# Mutating a minibinder against a streptococcal receiver domain

A phenylalanine in a loop of the target, a response regulator receiver domain protein from Streptococcus, offers a binder both a surface to pack against and a backbone to hydrogen-bond with. Beside it lie a partly hydrophobic helix and an acidic loop. All structures and binding effects described here are computed, not measured.

Target sequence: MYSIMIVEDEYLVRQGISSLVDFKKFDMQVIGEAENGIEAWEKIQAECPDIILTDINMPQMNGIKLAQLAREQYPQLHIIFLTGYDDFDYALSAVKLGADDYLLKPFSREDVEAMLIKVKKNWIRKRNSNKCMS

Starting binder, 80 residues: SRREEREREIKELGDEIKELRKEKNPDDDDSVPPVKFDFSDGYQTVLFYNKNGKPRPLFKIPAEDLITLLKEYLEKLKKQ

In the starting model, the binder's third strand pairs with that phenylalanine, Phe107, while its second helix covers the target's helix from Tyr11 to Leu20. All mutations are in the binder, and each mutant is built on and compared with the incumbent, the best design so far.

## K76Y

Lys76, in the binder's second helix, rests against the target's Tyr11. The thing to know about K76Y is that it leaves the predicted interaction essentially alone. Tyr76 meets the same residue, so a ring apparently offers little beyond lysine's aliphatic stem. The starting design remains the incumbent.

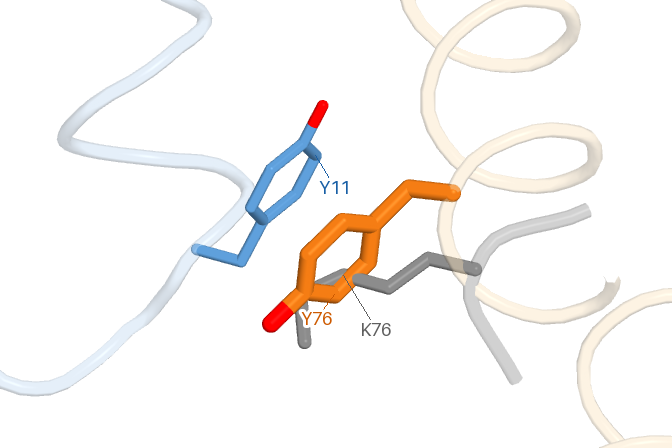
K76Y beside Tyr11, with the old side chain gray, the new one orange and the target's residue blue. Here and below, any dashes link polar atoms that lie close in one sampled model; the text follows the consensus of the predictions, so the two can differ.

## L58V

Leu58, in the third strand, touches the target's Val13 and Lys105 and forms a backbone hydrogen bond with Phe107. Following L58V, the target is expected to be bound about as well as by the incumbent. The shorter valine loses Lys105 but keeps the rest, suggesting that this contact is dispensable. Leucine stays.

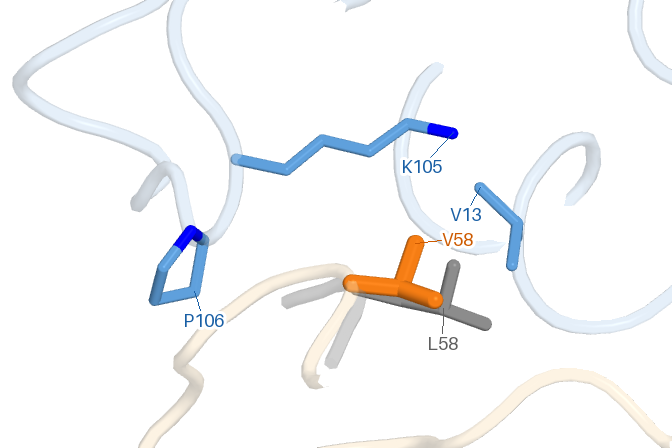
L58V with the target's Val13, Lys105 and Pro106.

## P57R

Pro57, also in the third strand, lies against the target's Pro106. P57R probably impairs binding, according to the prediction. The mutant cannot be placed reliably on the target, so its contacts are unknown. A flexible, charged arginine may be a poor substitute for a ring that restrains the backbone.

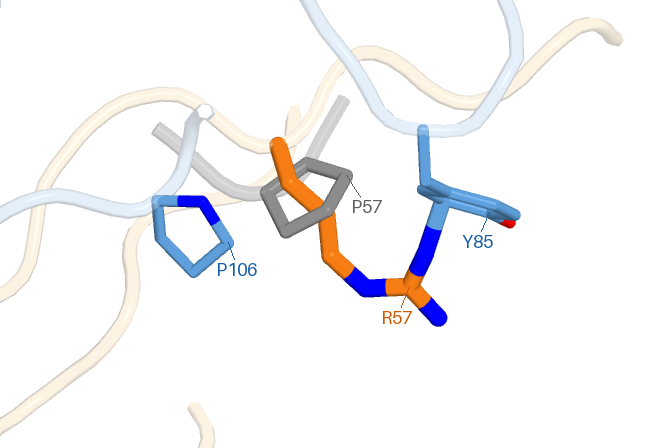
P57R with the target's Tyr85 and Pro106.

## I17V+T45V+Y49R

The binder's Ile17, in the first helix, and Thr45 and Tyr49, in the second strand, have no lasting contact with the target. Predicted binding after these mutations is far better than that of the incumbent, and all three are carried forward.

Arg49 forms salt bridges with the target's Asp9 and Glu10, while neither valine engages the target. The binder's Leu58 loses its backbone bond to Phe107, and its Leu69 leaves Gly16. A positive charge beside the acidic loop is the likeliest source of the gain, although its effect cannot be separated from that of the valines.

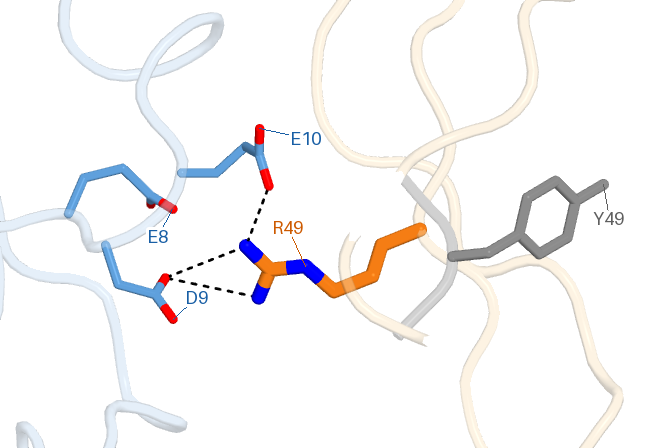
Y49R with the target's Glu8, Asp9 and Glu10.

## L47E

Leu47, in the second strand, only grazes the target's Leu12. The main point about L47E is that it greatly weakens the modelled interaction. Glu47 finds no stable partner and the binder shifts, pulling Arg49 from its salt bridges and Val46 from the target's Pro106. The binder's Arg56 now pairs with the target's Glu10 but approaches the like-charged Lys105. Leucine may support the docking geometry in a way that a carboxylate cannot.

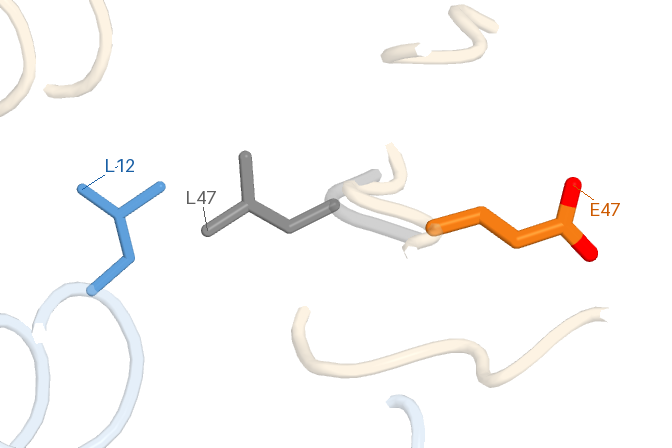
L47E with the target's Leu12.

## F59P

Phe59, in the third strand, nestles among the target's Val13, Gly16, Phe107 and Ser108. Following F59P, the target is predicted to be bound far worse than by the incumbent. No dependable arrangement of the complex emerges. Proline removes both the aromatic ring and a backbone amide hydrogen, so packing and strand geometry could both suffer.

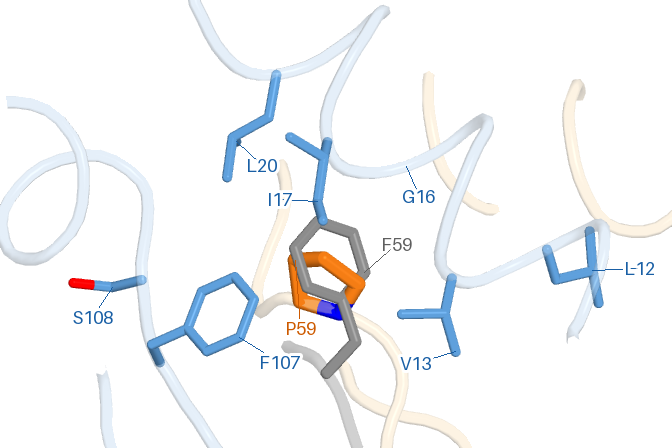
F59P with the target's Leu12, Val13, Gly16, Ile17, Leu20, Phe107 and Ser108.

## R21S+I61V+L70F

Arg21, in the first helix, forms a salt bridge with the target's Glu10. Ile61, in the third strand, and Leu70, in the second helix, meet the target's Leu20 and Leu12, respectively. The combination is expected to impair binding.

Ser21 loses the bridge, Val61 scarcely reaches Leu20, and Phe70 stays on Leu12. The binder's Phe59 and Leu69 gain packing, but its Arg49 releases the target's Asp9. Poorer charge pairing and thinner cover of Leu20 may both contribute.

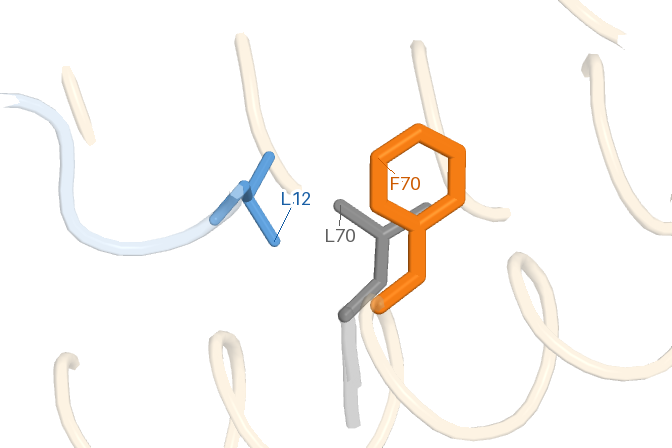
L70F with the target's Leu12.

## V46M

Val46, in the second strand, sits against the target's Pro106. Computed binding after V46M is on par with that of the incumbent. Methionine makes the same contact, and its extra length seems to add nothing, so valine is retained.

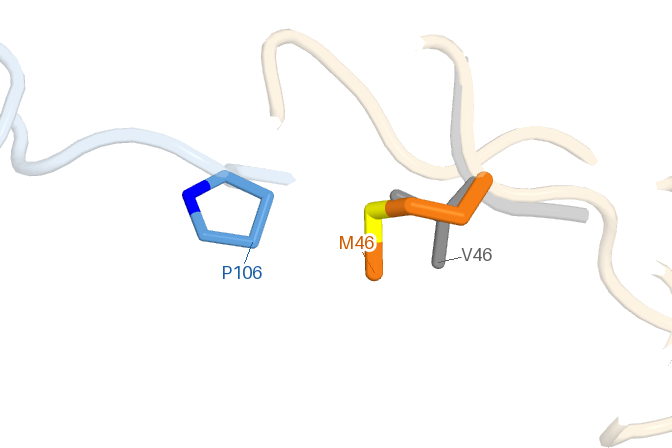
V46M with the target's Pro106.

## F59S+L70F+Y73R

The binder's Phe59 spans the target's helix and Phe107 loop. In the second helix, Leu70 touches the target's Leu12, and Tyr73 its Tyr11 and Leu12. What matters about this combination is that it greatly weakens the predicted interaction. The binder's placement becomes uncertain. Exchanging aromatic rings for polar groups plausibly strips away hydrophobic packing, though no single mutation can be blamed.

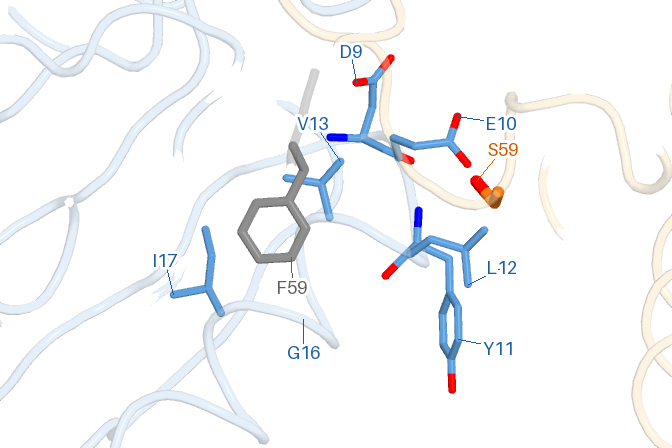
F59S, with the mutant laid onto the earlier design's pose, near target residues including Leu12, Val13, Gly16 and Ile17.

## Q44T+R49K+L58Q

Gln44, in the second strand, brushes the target's Ser108 and Glu110. The binder's Arg49 bridges to the acidic loop, and its Leu58 touches the target's Val13. Following these mutations, the target is expected to be bound about as well as by the incumbent, which stays.

Thr44 loses touch with the target. Lys49 pairs with the target's Glu8, Asp9 and Asp55 and lies against Glu10, but also nears the positive Lys105. Gln58 keeps Val13, hydrogen-bonds to Lys105 and restores the backbone bond to Phe107. Repulsion and the cost of burying polar groups may offset these additions.

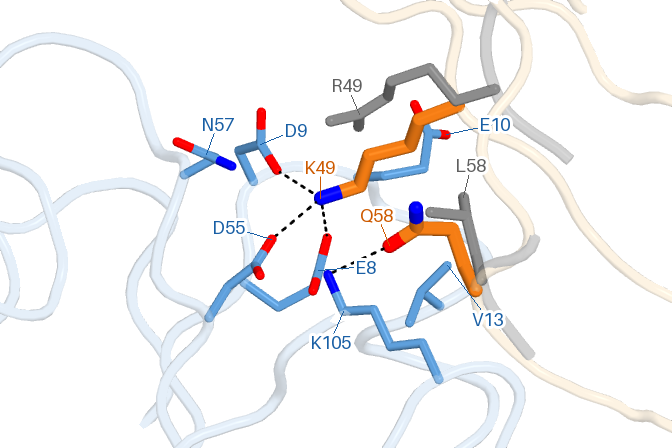
L58Q and R49K with the target's Glu8, Asp9, Glu10, Val13, Asp55, Asn57 and Lys105.

## N25G

Asn25 occupies a binder loop and has no persistent target contact. N25G probably improves binding, as modelled, and this mutant becomes the incumbent. Gly25 does not engage the target either, but the binder's Val35 settles against the target's Glu10 as Arg21 gives up its bridge there. Glycine may let the loop relax, though the contacts alone do not explain the gain.

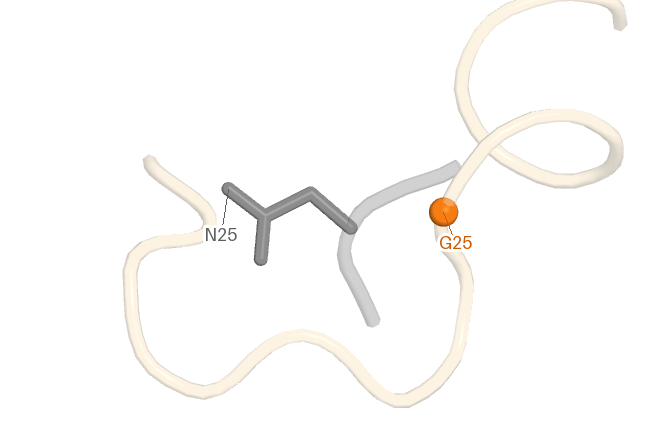
N25G, with no target residue close enough to be drawn.

## V35P+D41P+K76Y

In the binder's loops, Val35 touches the target's Glu10, while Asp41 has no regular partner on the target. The helical Lys76 rests on the target's Tyr11. Predicted binding after these mutations is far worse than that of the incumbent. Pro35 loses Glu10, Pro41 remains unengaged and Tyr76 keeps Tyr11. Since K76Y alone is neutral in the starting design, suspicion falls on the prolines, which may distort the loops.

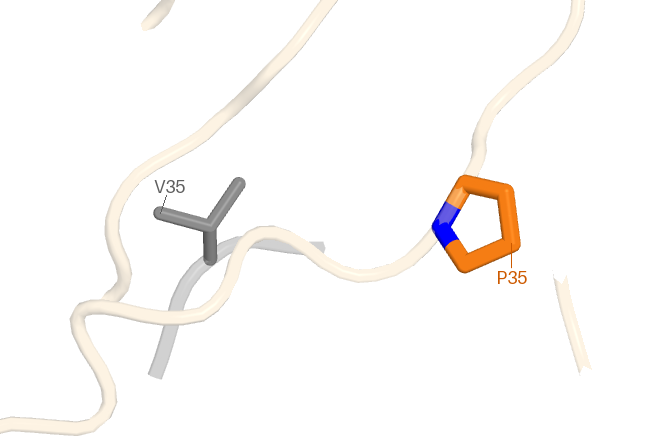
V35P, with the old binder laid onto the new pose and no target residue near enough to draw.

## L47A+L69V+Y73F

The binder's Leu47 lightly touches the target's Leu12 and Val13. From the second helix, Leu69 meets the target's Gln15, and Tyr73 its Tyr11 and Leu12. The thing to know about this set is that it greatly weakens the computed interaction.

Ala47 disengages, Val69 adds the target's Gly16 and Leu20, and Phe73 trades Leu12 for Gln15. The binder shifts, gaining some packing but losing contacts that include Arg49's bridge to Asp9. The resemblance to L47E suggests a supporting role for Leu47, although the helix mutations may share responsibility.

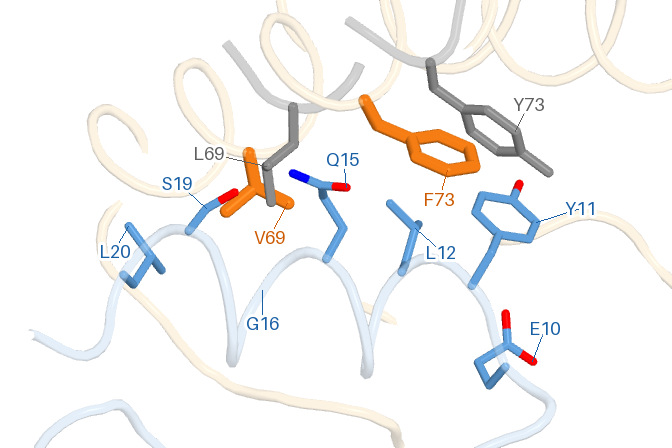
L69V and Y73F with the target's Glu10, Tyr11, Leu12, Gln15, Gly16, Ser19 and Leu20.

## K76L

The binder's Lys76 still lies against the target's Tyr11. Following K76L, the target is predicted to be bound worse than by the incumbent. Leu76 keeps that contact, while the target's Glu10 switches from the binder's Val35 back to Arg21. Lysine and tyrosine both have polar tips, which this position may prefer, although tyrosine is tested alone only in the starting design.

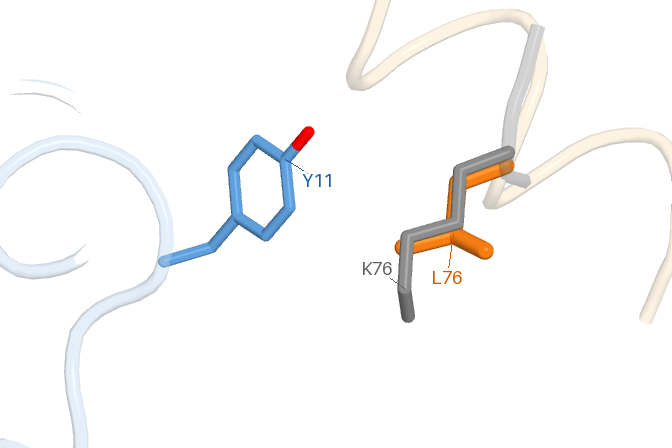
K76L with the target's Tyr11.

## P62E

Pro62, in the third strand, makes no sustained contact with the target. P62E probably makes no difference to modelled binding. Glu62 also stays clear of the target, which may explain the tolerance, and the mutation is not kept.

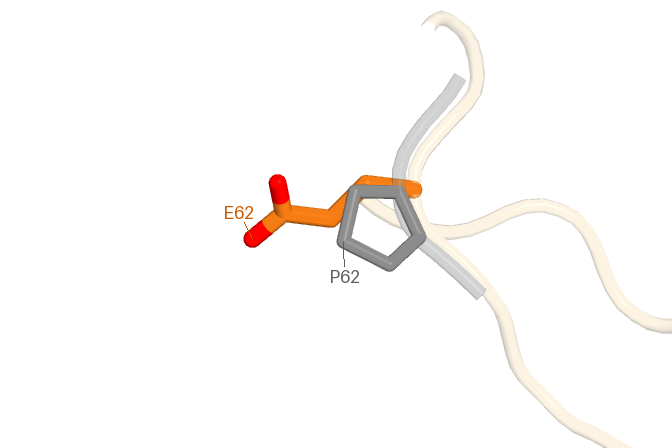
P62E, with no target residue within drawing distance.

## D41P

Asp41, in a binder loop, has no consistent target partner. Predicted binding after D41P is far worse than that of the incumbent. Pro41 gains no partner, and the binder's Pro33 replaces Val35 against the target's Glu10. The damage is presumably indirect, through loop conformation, and could suffice to explain the result of V35P+D41P+K76Y.

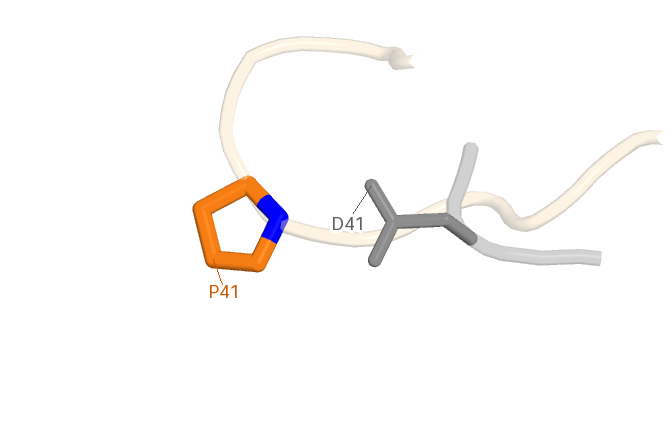
D41P, with the old binder laid onto the new pose and no target residue close enough to show.

## The resulting design and its interface

The best design overall carries I17V+N25G+T45V+Y49R. It is predicted to bind far better than the starting design, and its interface is modelled with confidence.

Final sequence: SRREEREREIKELGDEVKELRKEKGPDDDDSVPPVKFDFSDGYQVVLFRNKNGKPRPLFKIPAEDLITLLKEYLEKLKKQ

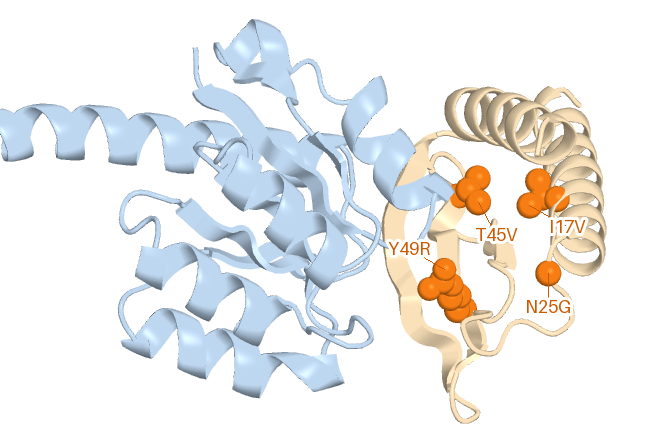
The whole final complex, with the target pale blue, the binder pale orange and side chains that differ from the start as orange spheres.

The predictions favor a binder strand laid along the target's Pro106 to Ser108, with proline at binder position 57, a large hydrophobic ring at 59 and the backbone of Lys60 bonded to the target's Phe107. The binder's Ile61, Asp65, Leu69, Leu70, Tyr73 and Lys76 cover the target's helix, largely through nonpolar surface, though a polar tip seems preferable at 76. The acidic loop appears to want a positive side chain at binder position 49, either arginine or lysine, each tested only alongside other mutations.

Binder positions 46, 58 and 62 tolerate the substitutions tried, and extra contacts do not guarantee better predicted binding. Residues with little or no target contact also matter: the predictions favor leucine at 47 and glycine at 25. They argue against proline at 41 or 59, arginine at 57, glutamate at 47 and combinations that trade the interface's aromatic rings for polar side chains.